# Fitting a minibinder to a Pseudomonas methionine aminopeptidase

The starting design was a 78-residue minibinder that laid a strand and a helix against methionine aminopeptidase from Pseudomonas, or possibly just one domain of it. Every structure and binding effect here came from prediction, and none was measured.

Target sequence: MTGDKKVCSPEALSELPAPVETAMTVDFGVVVDGYLFNAARVGNVYTASLYFDHAQTIANGSTVVTPPCEEVFCVKGFKLVRSLNGADHYVIVTEYGVA

Starting design: MLTKEEIKEKLKKLIEENKEEFDDFEFKFIGKNAILIVKFSDKTKFKFNLGYIVDFTDKNVKEIFELILIYYKIKKKQ

In silico complex, binder last:
Amino acid sequence: MTGDKKVCSPEALSELPAPVETAMTVDFGVVVDGYLFNAARVGNVYTASLYFDHAQTIANGSTVVTPPCEEVFCVKGFKLVRSLNGADHYVIVTEYGVA
Amino acid sequence: MLTKEEIKEKLKKLIEENKEEFDDFEFKFIGKNAILIVKFSDKTKFKFNLGYIVDFTDKNVKEIFELILIYYKIKKKQ
Repeated sequence: MTGDKKVCSPEALSELPAPVETAMTVDFGVVVDGYLFNAARVGNVYTASLYFDHAQTIANGSTVVTPPCEEVFCVKGFKLVRSLNGADHYVIVTEYGVA
Repeated sequence: MLTKEEIKEKLKKLIEENKEEFDDFEFKFIGKNAILIVKFSDKTKFKFNLGYIVDFTDKNVKEIFELILIYYKIKKKQ
């Protein structure tokens, strides 16, 4: 008895957006709680595709809305933000409407 | 700062006030994470993880609503 041999996809290892892979090589000086891809912002909240949730409770590629955040600094075109309660840091990897 | 129920009701109200844009709305909790599922009138469906939905103001609720619409418009162009 042989079952279906096509169970796992090797594409799972290569499904990361290239900009997220690049951002992961950068040292921001803090523990990064997640990488935000294709982010949109209104006021101090973002919606984006989340990658590498540090808490490991939210799957890669999930669409999230952040708590209210403040900008901390930019490194190599990546923006580090911090939740206003200080609990979380996110890297804005790409943002709509930003060059 | 708004309570979780206040945020839920304000988002629900905003969505209901804009029924021409939205077909359906569901707000639920999975663990401590608030999950908003929105179906637009063109059948496009998004699931947003709002996290613990703490520290949001009335202004932030309006910003979240605006983000949902902006994100829909961005994705519609793709």

The binder's third strand paired with a target strand, with binder Asn49 making backbone hydrogen bonds to the target's Thr63 and Val65. In the following loop, binder Phe56 rested on the target's Val45, Pro67 and Pro68. The binder's second helix crossed the target's surface from Asn44 to Tyr96. Each mutant was built on the current lead and compared with it.

## The helix face and the paired strand

The first mutant combined Leu50Tyr, Glu63Lys and Ile64Val. Leu50 had rested on the target's Val65, Glu63 on its Val42 and Gly43, and Ile64 had grazed its Val45 and Val65. I'd call this a heavy loser for predicted binding. No reliable pose emerged. A bulky ring, a reversed charge and a shortened side chain arrived together, so the blame could not be divided.

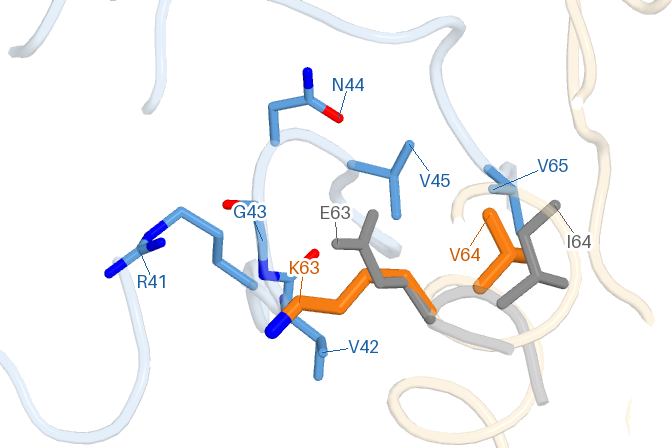
Glu63Lys and Ile64Val, overlaid on the earlier pose near target Val42, Gly43, Val45 and Val65, with old side chains gray, new ones orange and target residues blue. Here and below, any dashes link polar atoms that lie close in one sampled model; a bond that most other predictions lack is treated as absent in the text.

Glu63Ser came with Leu67Ile. Glu63 had met the target's Val42 and Gly43, while Leu67 had nestled among its Ala40, Arg41, Val42, Val45, Tyr46 and Thr47. The computed binding call was a large loss, with no convincing placement. Isoleucine branches closer to the backbone than leucine and may have fitted this site poorly, though the serine could also have mattered.

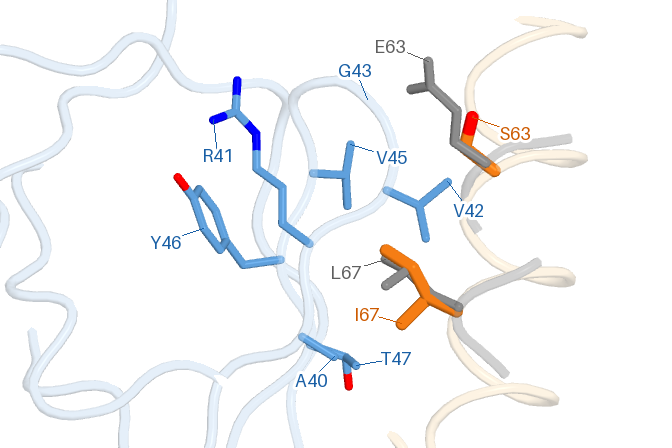
Leu67Ile and Glu63Ser beside target Ala40, Val42, Gly43 and Val45.

Next were Asn49Glu and Ile74Asn. Asn49's side chain had touched the target's Ile58 and Val64, and Ile74 its Tyr96. The predicted effect on binding was unfavorable. Both positions kept their partners. Binder Gly51 gained a backbone hydrogen bond to target Val65, and binder Tyr52 reached target Pro67 and Ala87, but binder Tyr71 lost target Thr47. Putting a charge and an amide against greasy neighbors plausibly outweighed the gains.

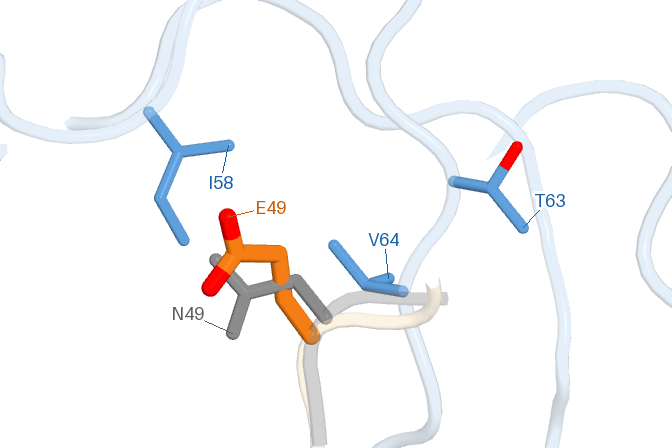
Asn49Glu beside target Ile58, Thr63 and Val64.

Phe48Glu and Glu63Ile replaced a ring lying on the target's Thr63 and Val65 and the acid beside its Val42 and Gly43. Modelled with the target, this mutant seemed a far weaker binder. Its position was uncertain, perhaps because a carboxylate made a poor substitute for the ring's nonpolar surface.

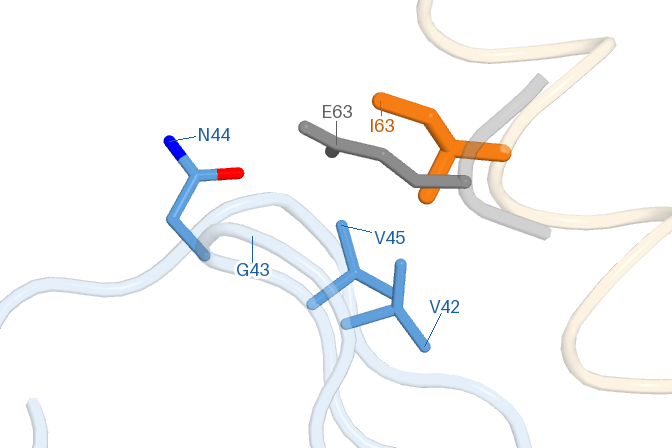
Glu63Ile near target Val42, Gly43, Asn44 and Val45.

Another mutant joined Asn60Leu, Glu63Leu and Lys75Phe. Asn60 had hydrogen-bonded to the target's Asn44, Glu63 had leaned on its Val42 and Gly43, and Lys75 had no lasting contact. Introducing these brought a steep decline in predicted binding and no dependable pose. Leucine's side chain cannot hydrogen-bond, and this edge of the interface may have needed polar groups.

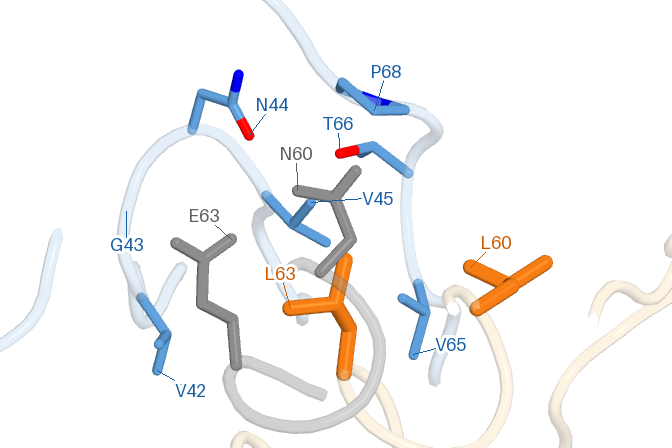
Glu63Leu and Asn60Leu near target Val42, Gly43, Asn44 and Pro68.

Glu63Phe and Leu67Arg changed both helix residues flanking the target's Val42. Expected affinity decreased sharply, and the binder found no settled placement. Arginine probably brought too much length and charge into a largely nonpolar site beside the target's Arg41, although the phenylalanine's share was unknown.

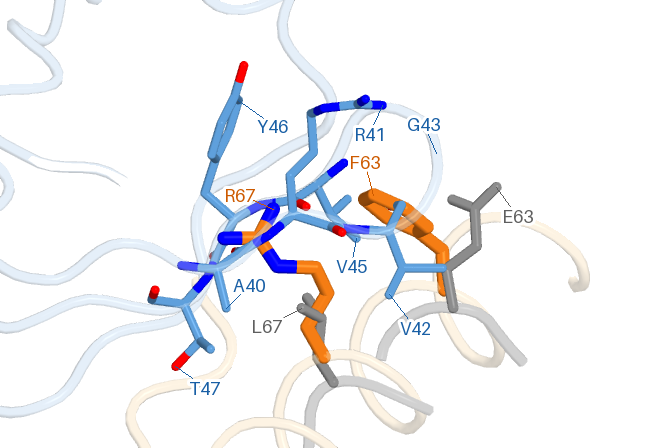
Leu67Arg and Glu63Phe, overlaid on the earlier pose near target Arg41, Val42, Gly43 and Val45.

Phe48Tyr added a hydroxyl to the ring over the target's Thr63 and Val65, while Leu67Phe enlarged the residue between its Ala40 and Thr47. I'd rate the pair a major loser in the predictions. No trustworthy complex formed, suggesting that at least one site had little spare room.

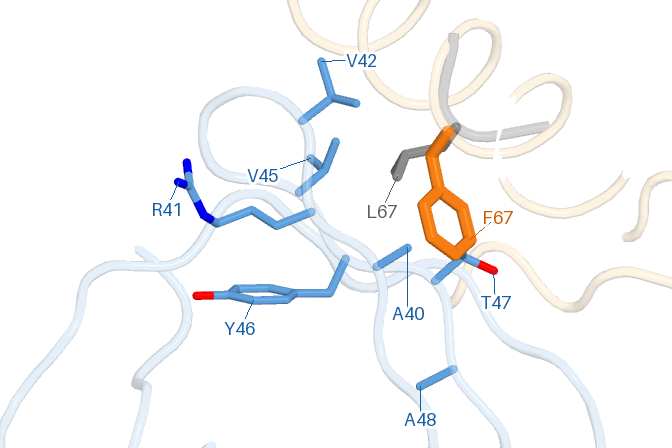
Leu67Phe, overlaid on the earlier pose among target Ala40, Val42, Val45 and Thr47.

## The strand and its adjoining loop

Asn49Ile was paired with Tyr52Ser. Asn49 had lain against the target's Ile58 and Val64, whereas Tyr52 had no steady partner. The computed call was a large gain in binding, and this mutant became the current lead. Ile49 kept both backbone bonds and touched target Ile58, though no longer Val64. Ser52 met target Pro67, binder Gly51 bonded to target Val65, and binder Phe56 reached target Thr66. Isoleucine favors strands and likely suited its nonpolar neighbor, but the smaller loop residue could equally have helped.

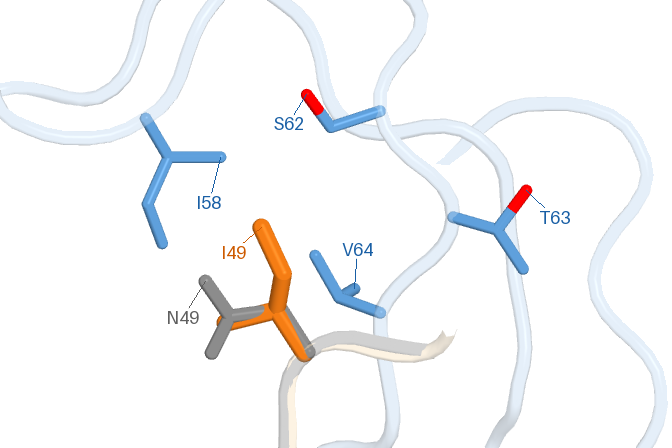
Asn49Ile beside target Ile58, Ser62, Thr63 and Val64.

Ile7Val, in the first helix, and Val54Gly, in the loop, changed residues with no regular target contact. The modelled effect on binding was favorable, and both were carried forward. Neither new residue engaged the target, though binder Ile64 now rested on target Val65. The contacts did little to explain the gain.

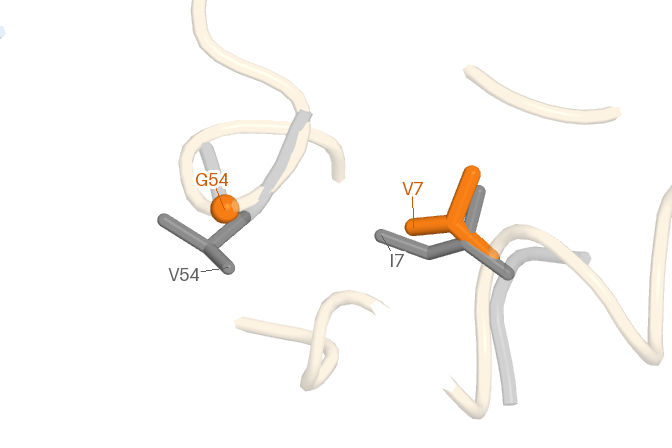
Ile7Val and Val54Gly, with no target residue close enough to draw.

Ile49Val and Leu50His altered the strand residues touching the target's Ile58 and Val65, respectively. In the model, this mutant appeared to bind far more weakly, and it lacked a credible pose. Trimming one side chain and making the next polar may have stripped nonpolar cover from the strand pairing.

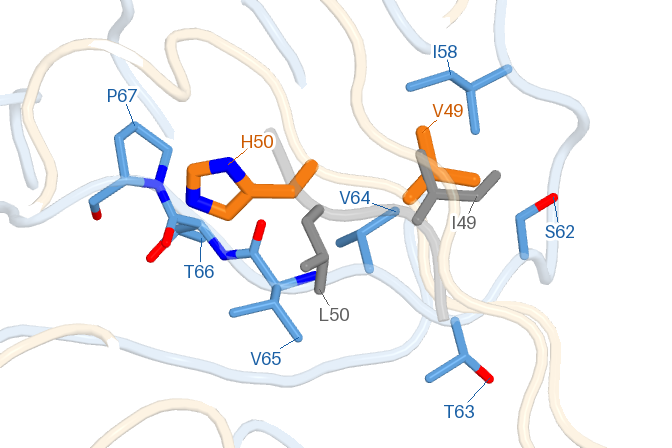
Ile49Val and Leu50His near target Ile58, Thr63, Val64 and Val65.

## Along the second helix and its neighbors

Ser52Gly, Glu63Gln and Tyr71His came together. Ser52 had touched the target's Pro67, Glu63 its Val42 and Gly43, and Tyr71 had both packed against and hydrogen-bonded to its Thr63. Making these substitutions gave an improvement in predicted binding, and all three entered the current lead. Gln63 retained only target Val42, Gly52 and His71 just brushed their former partners, and binder Phe48 gained target Thr47. Removing a charge beside a valine while staying polar may have helped, but no substitution was isolated.

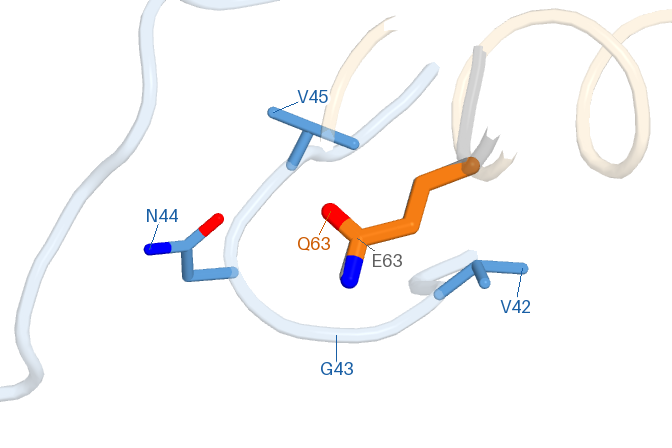
Glu63Gln near target Val42, Gly43, Asn44 and Val45.

Phe48Trp and Leu67Phe enlarged two residues that shared the target's Thr47, with Phe48 also covering its Thr63 and Val65. Predicted affinity fell steeply relative to the current lead. No reliable pose remained, and crowding again seemed a likely cause.

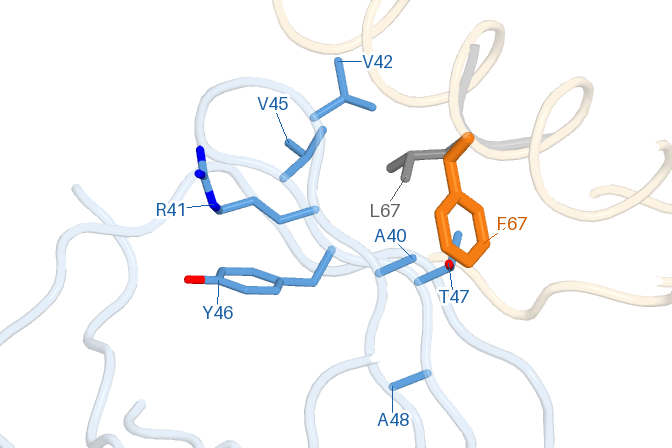
Leu67Phe, overlaid on the earlier pose near target Val42, Val45, Tyr46 and Thr47.

Leu50Phe was combined with Ile70Gly. Leu50 had sat on the target's Val65, and Ile70 had skimmed its Ala40 and Val42. I'd count this a big loser for modelled binding. Phe50 still reached target Val65, but Gly70 had no steady partner and binder Phe56 lost target Thr66. Glycine may have destabilized the helix, or the ring may have been too bulky, as both earlier rings at position 50 had also accompanied losses.

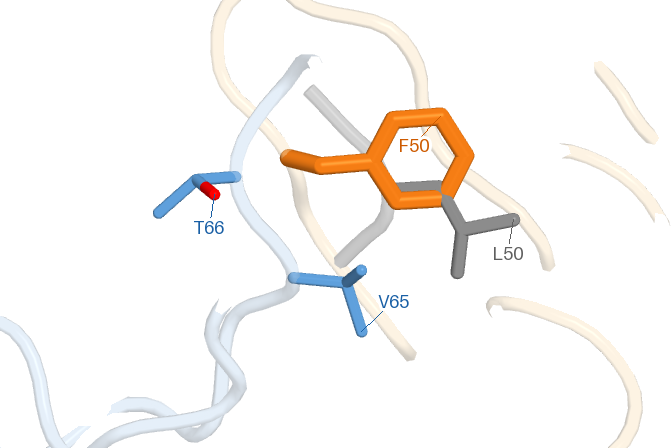
Leu50Phe beside target Val65 and Thr66.

Leu67Ser, His71Ser and Ile74Ser shrank three helix residues. Leu67 had filled the site around the target's Val42 and Val45, His71 had grazed its Thr63, and Ile74 had met its Tyr96. The predicted verdict was a severe loss of binding, with no clear docking position. Three small polar side chains presumably left too little surface to bury.

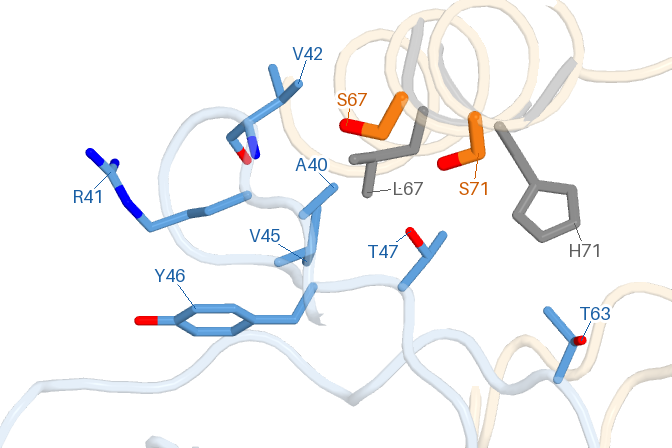
Leu67Ser and His71Ser, overlaid on the earlier pose near target Val42, Val45, Thr47 and Thr63.

## Where the strand meets the target's Val65

Gly51Ser came with Glu66Arg. Gly51 had made a backbone bond to the target's Val65, and Glu66 had leaned on its Val42. The computed effect on binding was essentially null, so neither was kept. Both contacts survived, while binder Asn60 gained target Val45 and Pro68 and binder Phe56 lost Val45. Position 66 apparently accepted either charge, perhaps because both side chains have a nonpolar stem.

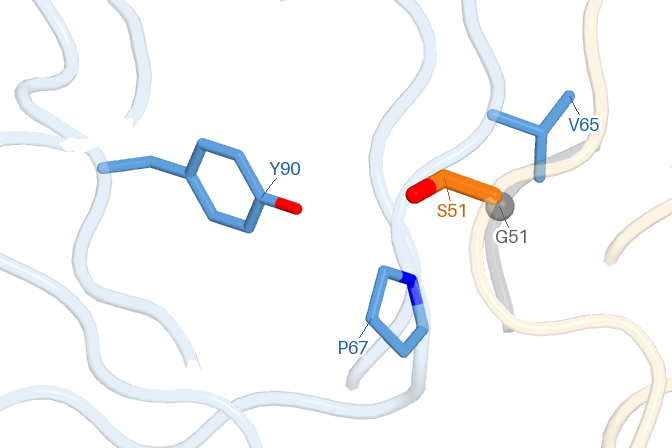
Gly51Ser near target Val65, Pro67 and Tyr90.

Gly51Ala, Gln63Asn and Lys77Arg changed the same glycine, the amide against the target's Val42, and a lysine with no stable contact. In the modelled complex, this mutant seemed about as strong a binder, and the current lead stayed. The backbone bond and the Val42 contact held, Arg77 found no partner, and binder Asn60 again reached target Val45 and Pro68. A methyl group and a shorter amide were evidently tolerated.

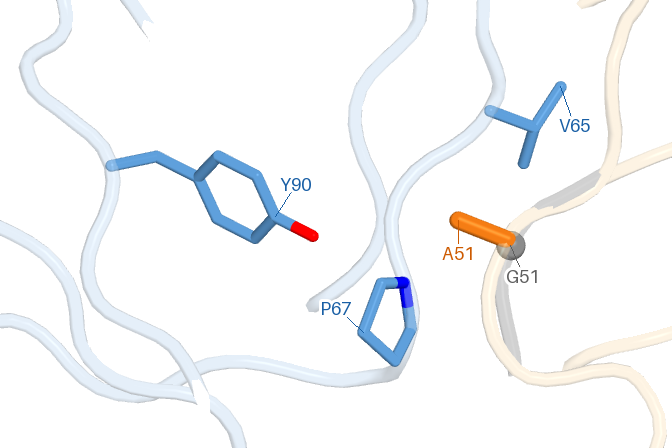
Gly51Ala near target Val65, Pro67 and Tyr90.

Ile49Gly and Gly51Val altered the two residues whose backbones paired with the target, with Ile49 also touching its Ile58. Together they produced a large decline in predicted binding. The backbone bonds persisted, and Val51 met target Val64, Thr66 and Tyr90. Binder Ile30 reached target Thr57, and binder Lys32 formed salt bridges with target Asp33 and Asp88. However, Gly49 lost target Ile58, binder Phe48 lost target Thr47 and Val65, and binder Phe56 lost target Val45. A floppier strand or the branched valine may have shifted the binder off its main nonpolar contacts.

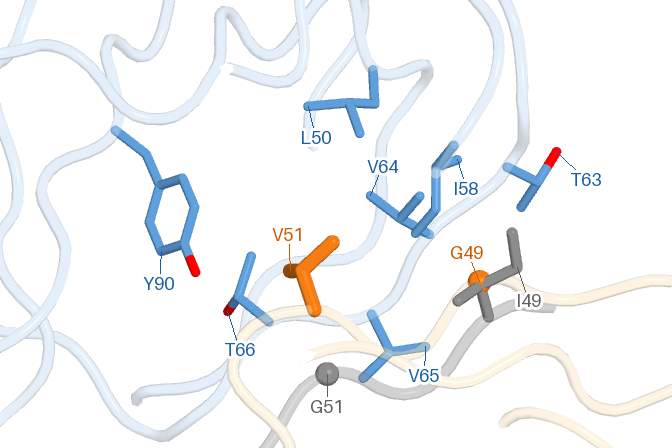
Gly51Val and Ile49Gly near target Ile58, Val64, Val65, Thr66 and Tyr90.

## The whole interface

The best design overall carried Ile7Val, Asn49Ile, Tyr52Gly, Val54Gly, Glu63Gln and Tyr71His. It was predicted to bind far better than the starting design, with a confidently modelled interface.

Final design: MLTKEEVKEKLKKLIEENKEEFDDFEFKFIGKNAILIVKFSDKTKFKFILGGIGDFTDKNVKQIFELILIHYKIKKKQ

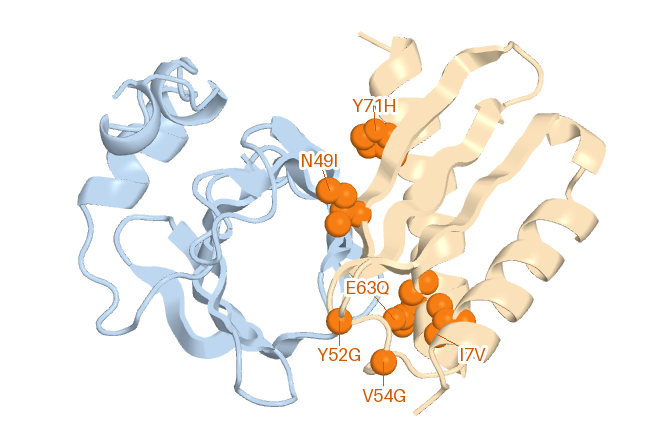
The final complex, with the target pale blue, the binder pale orange and side chains that differ from the start as orange spheres.

## What this target wants

The predictions favored a binder strand paired through positions 49 and 51 with the target's Thr63 and Val65, supported by closely fitting nonpolar side chains. That meant Phe48 over the target's Thr47, Thr63 and Val65, Ile49 against its Ile58, and Leu50 on its Val65. Position 51 accepted glycine, alanine or serine. In the loop, the best design kept Phe56 over the target's Val45 and two prolines, and Asp55 hydrogen-bonded to its Asn85.

On the helix, the predictions favored Leu67 in the site around the target's Val42 and Val45, Ile74 against its Tyr96, and Asn60 bonded to its Asn44. A neutral amide suited binder position 63, while position 66 took either charge.

The changes to avoid were replacing Phe48 or Leu67, putting rings at position 50, and placing glycine at 49 or 70. Every such mutant fared far worse in prediction, although each carried other substitutions too. New contacts elsewhere did not make up for disturbing the nonpolar center.